The target was a co-chaperone DjlA N-terminal domain-containing protein from unclassified Deltaproteobacteria.

Target sequence, possibly a single domain: MELQQLKSLLDILMAAAAIDGHTALEERKVIQDYLEEMGLIDADQRTELESHRWSFDPEFFHLEAAVKGLGRLGSEERVKVIKLLERVEEADGVIDIQEADFIQRVASKLGANPDEIEALTVEIIEMAPPPLPKH

Starting antibody Fv, numbered sequentially along each chain: VH: EVKLVESGGGLVQPGGSLKLSCATSGFTFSKYEMYWVRQNSEKRLEWVAFINAYNGRTFYADIVKGRFTISRDNAKNTLYLQMSRLKSEDTAMYYCTRFVPLLVTPTFPVLTLGDWGQGTLVTVSA VL: DIQMTQTTSSLSASLGDRVTISCRASQDIDKYLNWYQQKPDGTVKLLIFYASNLHSGVPSRFSGSGSGTDYSLTISNLEQEDIATYFCQQNDDNPVTFGGGTKLEIL

The two are predicted to dock like this:
């Protein structure tokens, strides 16, 4: 993904984190782990992404604009983004109805097919019982 | 050498206006987020406003929202704070600060208020 | 907002002493904790960033430690120039917030 697409992904992830009102630590750690897995981020790009994250304002978040900024994703990329959303919302506890609805709205806007959507819904439901205590 | 020099403070009546300036040098001004931070009469430090370098978004503490406007002029390397409808609670030393990436490791930058000006005093008194 | 607490508002110590200044956050801030020195003339300088990293030009007698909600600044071998007020500040989550400060006086 290009830097501008990563900024749009960050907006979506930060919006997901804002739904449950939990601490930023768990959500930030999930986002940081993802950025490290990508292996393409140098210090300057990471600084710009951190500055973008720092300037996130949920009052000005628009899902349609953020999804447009992500651009066209292949099936594998769509599944990865939606699983990452699941990890962010799950980090503080059980995924509730508002959080599950947000994931489904993102999947729909990304053009996820029924199989991609159904698998993610099953994963959300199947993972609801085992949110571990905060370590 | 990084320099931040605030000016424009003074004595003003409640309801009045002032415009603070922060003249900067020694770095590429347009690349950095800038803050105004104030120290009140009780010596408590509190953020006032900041402006993002990359998207130009501005953010304000709730107690100043709607009354203060942060802005920057990249051609003049100057940060501004327009203050309106001033209250006695706005009496403080106002600092200009630069939000800078400091490296914990070569690949781990942390954004920090790393450079501070000397401050400019604003006194709001009837 | 994350509340930062420095319960000790002032300390007195002798030249050559070691002092420790404490800071507590209202939630886990994952070492996103900075320390500042404010001299009597009002000059503010960064000492420590990310809990334990010494800023450029800061003497090695300053050190920081901590994790989670509890953080400390330690000043070894106190010198006259260390007369100042010391503030902690978190940059884990927006907005940045500061502790109330700890004034250090040298006897």
């Amino acid at each position: 993904m290009e830097l501008q697409q990563l900024k749009s992904l960050l907006d979506i992830l930060m919006a997901a984190a804002a739904i449950d009102g939990h601490t930023a630590l768990e959500e930030r750690k999930v986002i940081q782990d993802y950025l490290e897995e990508m292996g393409l981020i140098d210090a300057d790009q990471r600084t710009e992404l951190e500055s973008h994250r720092w300037s996130f304002d949920p009052e000005f978040f628009h899902l349609e604009a953020a999804v447009k900024g992500l651009g066209r994703l292949g099936s594998e990329e769509r599944v990865k983004v939606i699983k990452l959303l699941e990890r962010v919302e799950e980090a503080d506890g059980v995924i509730d109805i508002q959080e599950a609805d947000f994931i489904q709205r993102v999947a729909s806007k990304l053009g996820a097919n029924p199989d991609e959507i159904e698998a993610l819904t099953v994963e959300i439901i199947e993972m609801a019982p085992p949110p571990l205590p905060k370590h | 050498e990084v320099k931040l020099v605030e000016s424009g403070g003074g004595l003003v009546q409640p309801g009045g206006s002032l415009k603070l300036s922060c003249a900067t040098s020694g770095f590429t001004f347009s690349k950095y987020e800038m803050y105004w931070v104030r120290q009140n009469s009780e010596k408590r430090l509190e953020w006032v406003a900041f402006i993002n370098a990359y998207n130009g978004r501005t953010f304000y503490a709730d107690i100043v929202k709607g009354r203060f406007t942060i802005s920057r002029d990249n051609a003049k390397n100057t940060l501004y704070l327009q203050m309106s409808r001033l209250k006695s609670e706005d009496t403080a030393m106002y600092y200009c600060t630069r939000f800078v990436p400091l490296l914990v490791t070569p690949t781990f930058p942390v954004l920090t208020l790393g450079d501070w000006g000397q401050g400019t005093l604003v006194t709001v008194s009837a | 907002d994350i509340q930062m607490t420095q319960t000790t508002s002032s300390l007195s110590a002798s030249l050559g002493d070691r002092v420790t200044i404490s800071c507590r956050a209202s939630q886990d801030i994952d070492k996103y904790l900075n320390w500042y020195q404010q001299k009597p003339d009002g000059t503010v300088k960064l000492l420590i960033f990310y809990a334990s990293n010494l800023h450029s030009g800061v003497p090695s007698r300053f050190s920081g430690s901590g994790s989670g909600t509890d953080y400390s600044l330690t000043i070894s071998n106190l010198e006259q120039e260390d007369i100042a007020t010391y503030f902690c500040q978190q940059n884990d989550d927006n907005p940045v917030t500061f502790g109330g400060g700890t004034k250090l006086e040298i006897l």

All structures and outcomes described here were predicted by a model, and none was measured in an experiment.

## Design 1: heavy 101

Heavy Pro101Leu, in CDR-H3, was predicted to weaken binding greatly relative to the starting design. The proline had rested against target Thr47, while the variant could not be placed reliably on the target. Proline restricts the backbone, so it may have been holding the loop in shape. The starting design remained the incumbent.

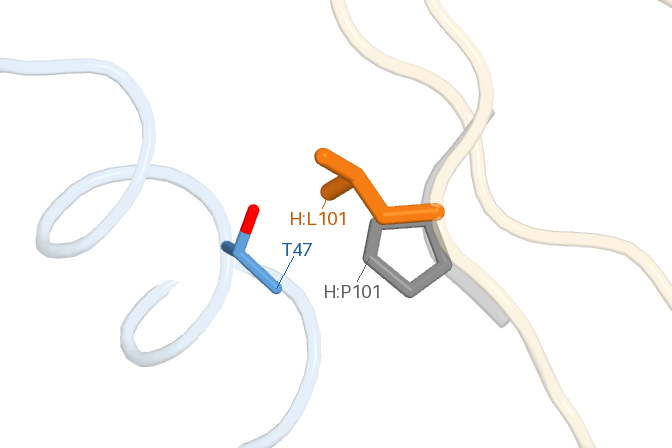
Heavy Pro101Leu near target Thr47, laid onto the earlier pose, with the old side chain gray, the new one orange and the target blue. These views use one predicted model apiece and draw its polar contacts as dashes; the text goes by what most predictions agree on, which may be fewer bonds.

## Design 2: heavy 54 and 109

With heavy Tyr54Phe and Pro109Thr, the modelled interaction became much weaker. Heavy Tyr54 in CDR-H2 had lain against target Glu48 and Ser51, and heavy Pro109 in CDR-H3 against target Arg46 and Thr47. No dependable pose emerged to separate the loss of a hydroxyl from the loss of a rigid ring. Neither substitution was kept.

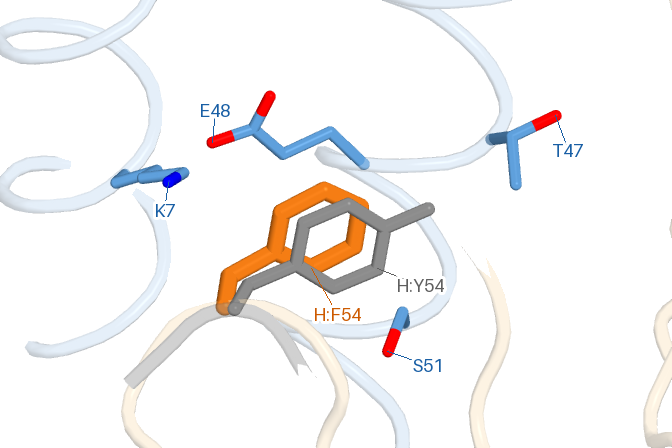
Heavy Tyr54Phe with target Lys7, Thr47, Glu48 and Ser51.

## Design 3: light 92

Light Asp92Thr, in CDR-L3, improved predicted binding. The aspartate had formed a salt bridge with target Arg28. Threonine gave that up, kept the backbone hydrogen bond to the same arginine and packed against target Leu25, a neighbor suited to its methyl group. Elsewhere, heavy Asn55 gained a hydrogen bond to target Ser55, and heavy Arg57 to that serine's backbone, so the benefit may have included a better seating of CDR-H2. This design became the incumbent.

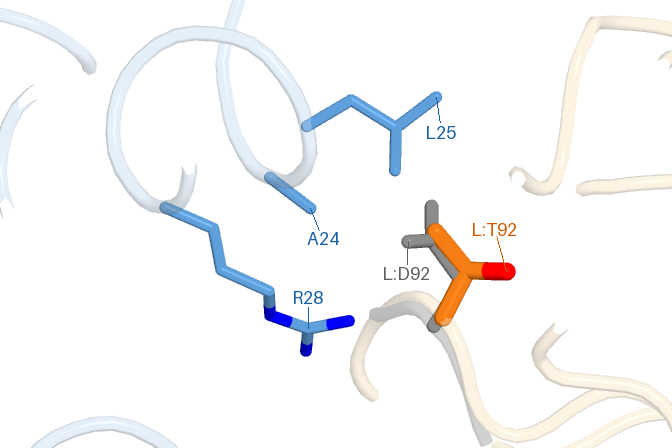
Light Asp92Thr with target Ala24, Leu25 and Arg28.

## Design 4: heavy 50 and 111

Heavy Phe50Leu and Leu111Met together gave a predicted loss. Heavy Phe50 in CDR-H2 had packed against target Trp54, whereas leucine made no lasting contact. The methionine in CDR-H3 retained target Glu50 and Ser51 and also reached target Trp54, as did light Asn91. However, heavy Tyr35 lost its hydrogen bond to that tryptophan, and heavy Glu33 and Asn52 lost theirs to target Ser51 and its backbone, respectively. Repacking around the tryptophan may have displaced these polar partners. The incumbent stood.

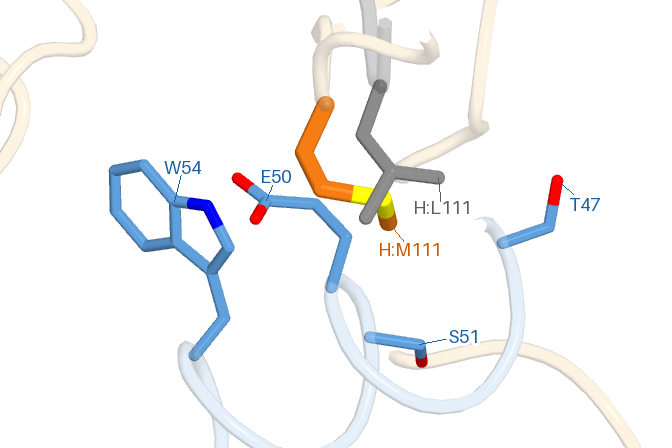
Heavy Leu111Met with target Thr47, Glu50, Ser51 and Trp54.

## Design 5: heavy 99

Heavy Phe99Tyr, at the start of CDR-H3, reduced predicted binding and was dropped. Both rings packed against target Trp54, but heavy Arg57 lost its hydrogen bond to the backbone of target Ser55. The added hydroxyl found no hydrogen-bond partner on the target and may have been awkward to accommodate beside the tryptophan.

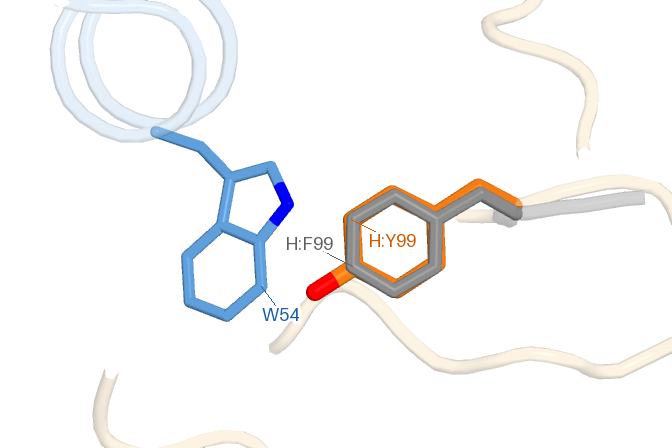
Heavy Phe99Tyr with target Trp54.

## Design 6: heavy 101 and light 28

Combining heavy Pro101Ile with light Asp28Asn made predicted binding far weaker. The proline had contacted target Thr47 and the CDR-L1 aspartate target Leu25, but the variant had no trustworthy pose. The result echoed design 1, making the proline the likelier cause, although the light substitution was not isolated. Both were discarded.

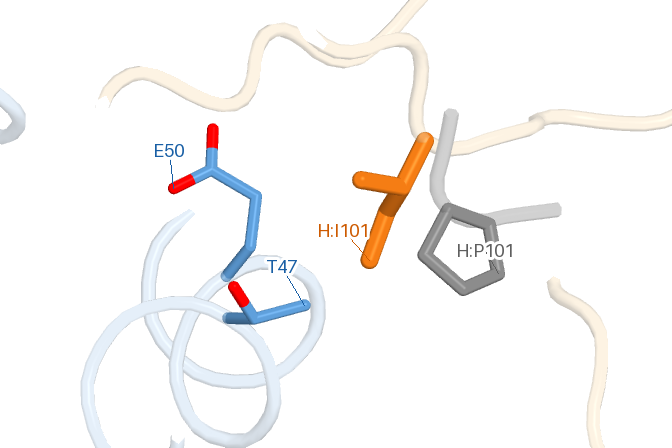
Heavy Pro101Ile with target Thr47 and Glu50.

## Design 7: heavy 33 and 99

Heavy Glu33Asp with Phe99Met was predicted to strengthen binding. The shorter acid in CDR-H1 still hydrogen-bonded to target Ser51, and methionine took over the packing against target Trp54. Heavy Thr107 lost a backbone hydrogen bond to target Arg46, so the contacts did not explain the gain. A flexible methionine might fit the indole ring better, or aspartate might have less motion to give up on binding. The pair went forward in the new incumbent.

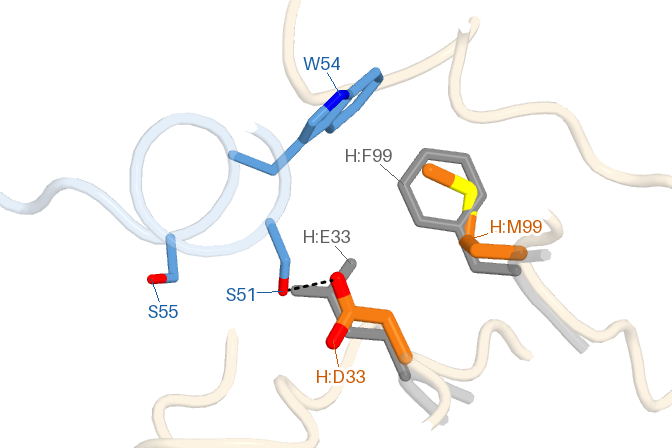
Heavy Glu33Asp and Phe99Met with target Ser51, Trp54 and Ser55.

## Design 8: heavy 57 and 59

Heavy Arg57Trp and Phe59Tyr, both in CDR-H2, produced a large predicted loss. The arginine had hydrogen-bonded to the backbone of target Ser55 and packed against target Ser55 and Phe60, while tryptophan only grazed the serine. The new tyrosine kept the packing on target Ser55 and Asp57 and bonded to the serine's backbone itself, and heavy Thr107 regained its bond to target Arg46. Losing the arginine's long, flexible reach was a plausible but unisolated cause. The incumbent was retained.

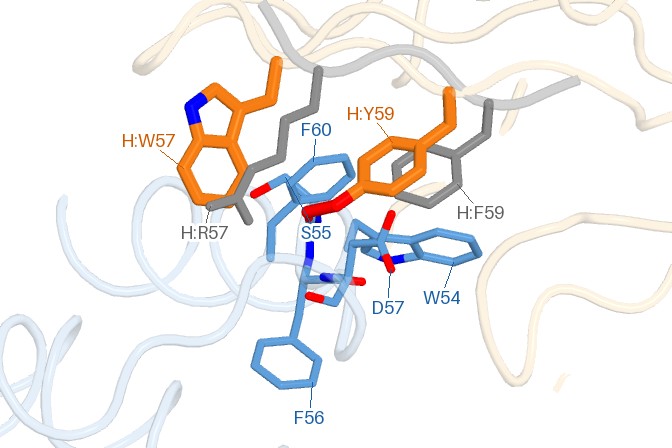
Heavy Arg57Trp and Phe59Tyr with target Trp54, Ser55, Phe56, Asp57 and Phe60.

## Design 9: heavy 54 and light 93

After heavy Tyr54Phe and light Asp93Asn, predicted binding was essentially unchanged. Phenylalanine covered target Glu48 and Ser51 as tyrosine had, and in CDR-L3 a salt bridge to target Arg53 became a hydrogen bond. Heavy Thr107 recovered its bond to target Arg46, while heavy Arg57 left target Phe60. Neither the hydroxyl nor the charge appeared essential, which cast suspicion on heavy Pro109Thr in design 2, albeit in a different background. Neither substitution was adopted.

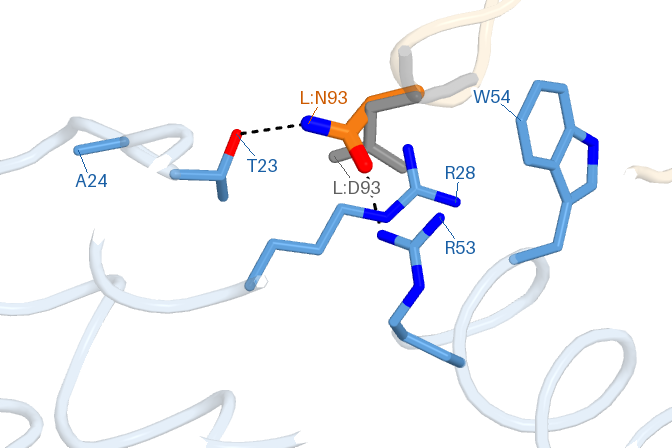
Light Asp93Asn with target Thr23, Ala24, Arg28, Arg53 and Trp54.

## Design 10: heavy 111 and light 94

Heavy Leu111Arg plus light Asn94Ile weakened the modelled interaction sharply. The arginine touched target Glu50 without forming a salt bridge, and exchanged target Ser51 for Trp54. In CDR-L3, isoleucine still packed against that tryptophan but could not reproduce the asparagine's hydrogen bond to its backbone. Heavy Met99 also lost the tryptophan, though heavy Thr107 gained packing on target Arg46. Either substitution could have disturbed the fit, and both were set aside.

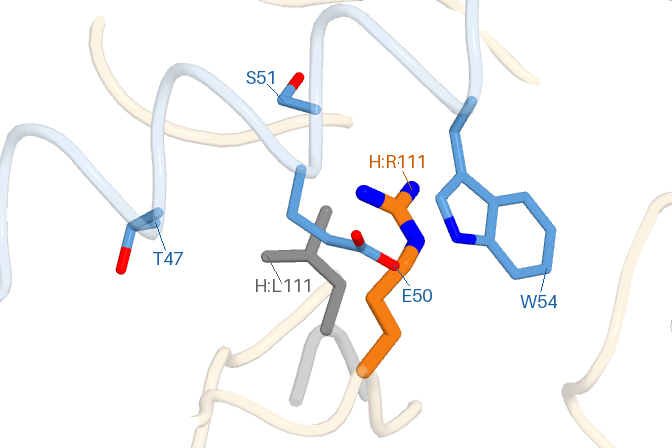
Heavy Leu111Arg with target Thr47, Glu50, Ser51 and Trp54.

## Design 11: light 93 and 94

Predicted binding was weaker with light Asp93Trp and Asn94Val. The bulky tryptophan traded the salt bridge to target Arg53 for packing against target Met14 and Thr23. Valine touched target Trp54 without bonding to its backbone. Heavy Asn52 lost its hydrogen bond to target Ser55, while heavy Thr107 regained its bond to target Arg46. The added nonpolar contact apparently did not repay the polar losses, and the incumbent stayed.

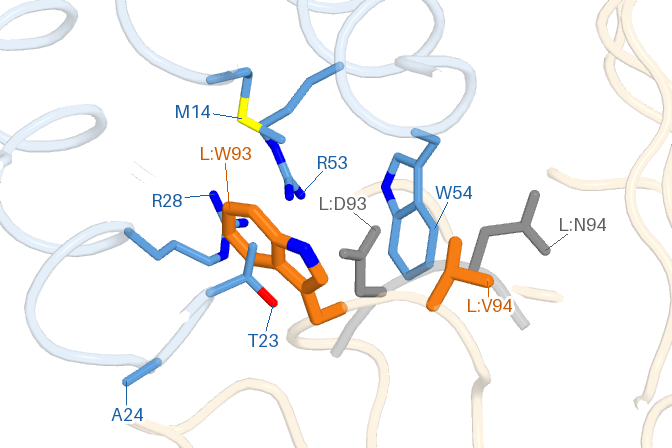
Light Asp93Trp and Asn94Val with target Met14, Thr23, Ala24, Arg28, Arg53 and Trp54.

## Design 12: heavy 101 and light 94

Heavy Pro101Arg together with light Asn94Asp brought a steep predicted loss. The original residues had engaged target Thr47 and Trp54, respectively, but the variant's placement was too uncertain to read. Replacing this proline had again coincided with an unresolved pose. Aspartate also lacks asparagine's side-chain hydrogen-bond donor, which may have contributed. The pair was not kept.

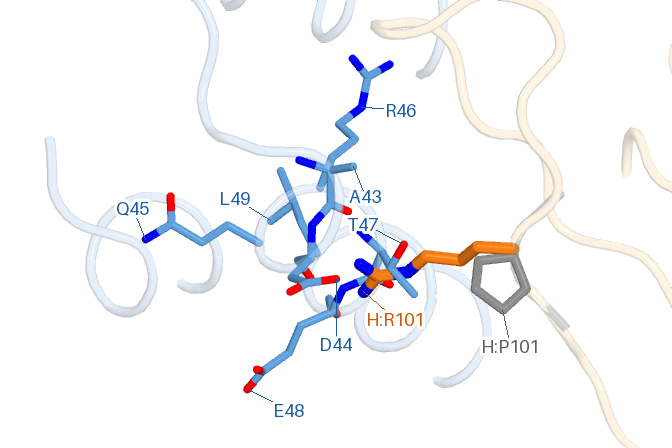
Heavy Pro101Arg laid onto the earlier pose, with target Ala43 through Leu49, including Thr47.

## Design 13: light 92 and 94

Light Thr92Asp and Asn94Ile reduced predicted binding substantially. The aspartate restored the salt bridge to target Arg28, and light Tyr32 gained a hydrogen bond to target Gln32. Isoleucine again touched target Trp54 without the backbone bond, while heavy Asn52, Arg57 and Met99 lost their respective bond to target Ser55, contact with target Phe60 and contact with target Trp54. Both substitutions were suspect, since one reversed design 3 and the other had appeared in design 10. The incumbent held.

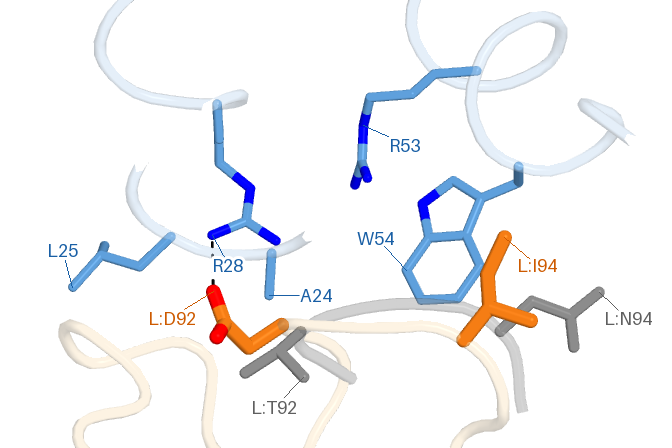
Light Thr92Asp and Asn94Ile with target Ala24, Leu25, Arg28, Arg53 and Trp54.

## Design 14: heavy 102 and light 94

Heavy Leu102Val with light Asn94Leu left predicted binding about level, and neither was carried forward. The CDR-H3 position made no persistent target contact in either form. Light Leu94 packed against target Trp54 without the backbone bond, and the heavy-chain losses of design 13 recurred. This time heavy Phe50 gained target Ser55, heavy Phe59 gained target Phe56, and heavy Thr107 bonded to target Arg46, perhaps compensating. The asparagine's bond was thus not indispensable. Leucine may fit better than isoleucine or valine, which branch next to the backbone, though the accompanying substitutions differed.

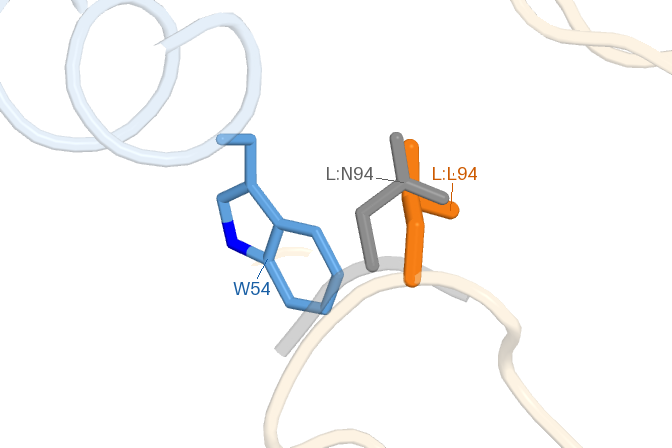
Light Asn94Leu with target Trp54.

## Design 15: heavy 108 and light 32

The modelled interaction became stronger with heavy Phe108Leu and light Tyr32Phe. Heavy Phe108 in CDR-H3 had only brushed target Gln32 and Arg46, and leucine made no stable contact. In CDR-L1, phenylalanine packed against target Arg28 as tyrosine had. No new contact accounted for the gain, though shedding poorly used bulk or a hydroxyl might have eased the fit. This design became the incumbent, with neither substitution isolated.

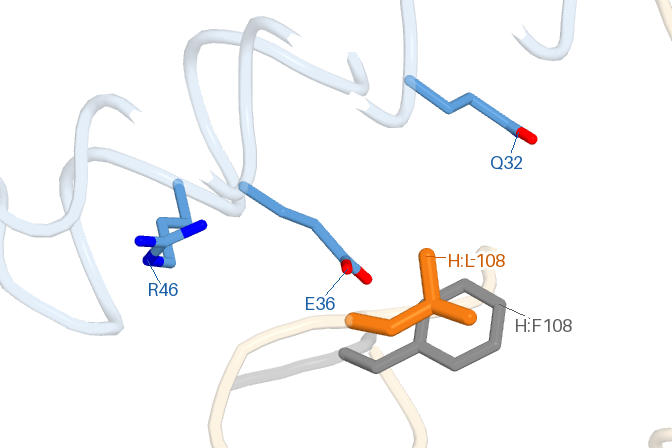
Heavy Phe108Leu with target Gln32, Glu36 and Arg46.

## Design 16: heavy 55

Heavy Asn55Gly, in CDR-H2, was predicted to weaken binding severely. Glycine lost the hydrogen bond to target Ser55, and nearby heavy Asn52 lost its bonds to target Ser51 and Ser55. Heavy Arg57 gained a salt bridge to target Asp11 and packing on target Ser55, and heavy Phe59 reached target Phe56, suggesting a shifted pose. The asparagine probably helped organize the loop's hydrogen-bond network, and it stayed in the incumbent.

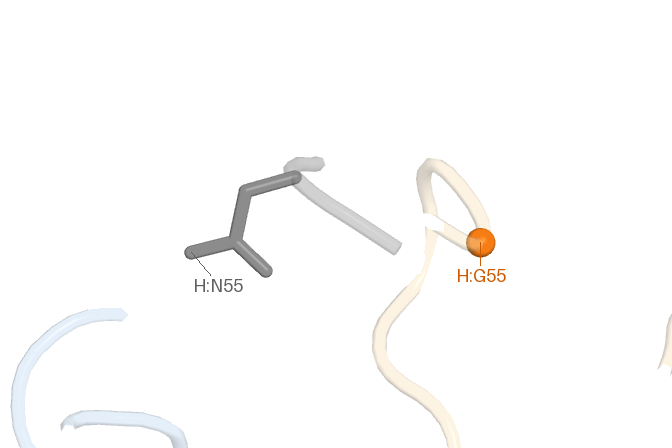
Heavy Asn55Gly, with the old binder laid onto the new pose and no target residue near enough to draw.

## Design 17: heavy 107 and light 96

For heavy Thr107Ser with light Val96Leu, predicted binding was much weaker. The CDR-H3 serine still touched target Arg46 but lost the backbone hydrogen bond. The CDR-L3 leucine packed against target Trp54 as valine had, and light Asn94 gained a hydrogen bond to that tryptophan. Design 7 had improved despite losing the same arginine bond, so that loss was an incomplete explanation. Crowding by leucine or a looser CDR-H3 was possible. Neither substitution was retained.

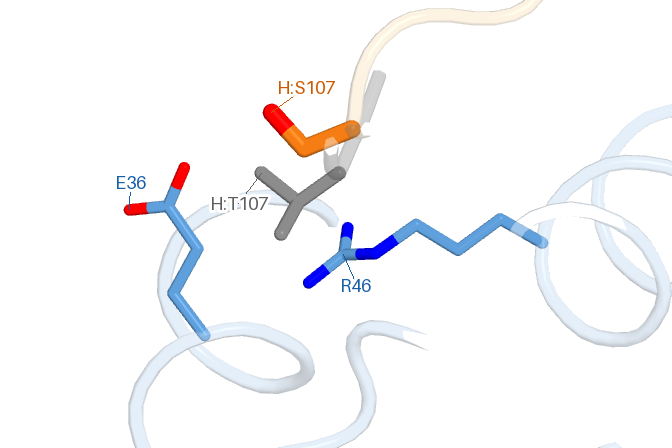
Heavy Thr107Ser with target Glu36 and Arg46.

## The resulting design

Design 15 was the best overall, carrying heavy Glu33Asp, Phe99Met and Phe108Leu with light Tyr32Phe and Asp92Thr. Its predicted binding was far stronger than that of the starting design, and its interface was modelled with moderate confidence.

Final sequence: VH: EVKLVESGGGLVQPGGSLKLSCATSGFTFSKYDMYWVRQNSEKRLEWVAFINAYNGRTFYADIVKGRFTISRDNAKNTLYLQMSRLKSEDTAMYYCTRMVPLLVTPTLPVLTLGDWGQGTLVTVSA VL: DIQMTQTTSSLSASLGDRVTISCRASQDIDKFLNWYQQKPDGTVKLLIFYASNLHSGVPSRFSGSGSGTDYSLTISNLEQEDIATYFCQQNTDNPVTFGGGTKLEIL

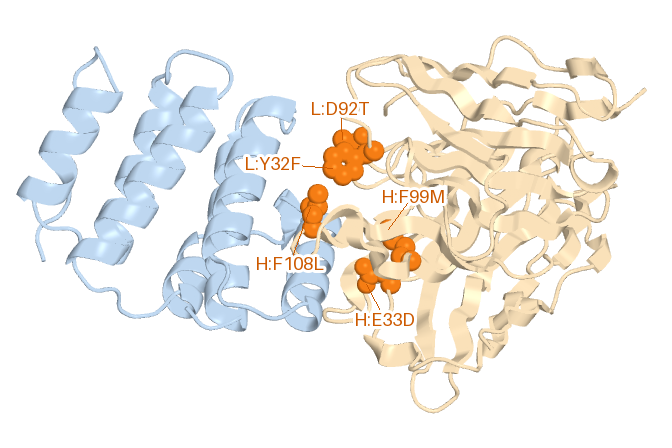
The final complex, with the target pale blue, the binder pale orange and the side chains that differ from the start as orange spheres.

## What the target wanted

The predictions favored a close, largely nonpolar enclosure of target Trp54, formed by heavy Tyr35, Phe50, Met99 and Leu111 with light Asn94 and Val96. The tyrosine and asparagine also supplied hydrogen bonds. On the same helix, target Ser51 and Ser55 were best served by polar side chains at heavy Asp33, Asn52, Asn55 and Arg57, flanked by aromatic rings at heavy 54 and 59.

Near target Arg46 and Thr47, the models preferred to keep heavy Pro101 and, on less direct evidence, Pro109 and Thr107. At target Leu25 and Arg28, they favored neutral light Thr92 over a salt-bridging aspartate, with an aromatic ring at light 32. Target Arg53 accepted an acid or an amide at light 93.

The predictions argued most directly against replacing heavy Pro101, removing the side chain of heavy Asn55 or placing tyrosine at heavy 99. Paired substitutions also cautioned against tryptophan at heavy 57 or light 93, arginine at heavy 111, and isoleucine or valine at light 94. Modest substitutions that preserved the arrangement around target Ser51, Trp54 and Ser55 generally fared better in the models than those that gained a contact while disturbing it.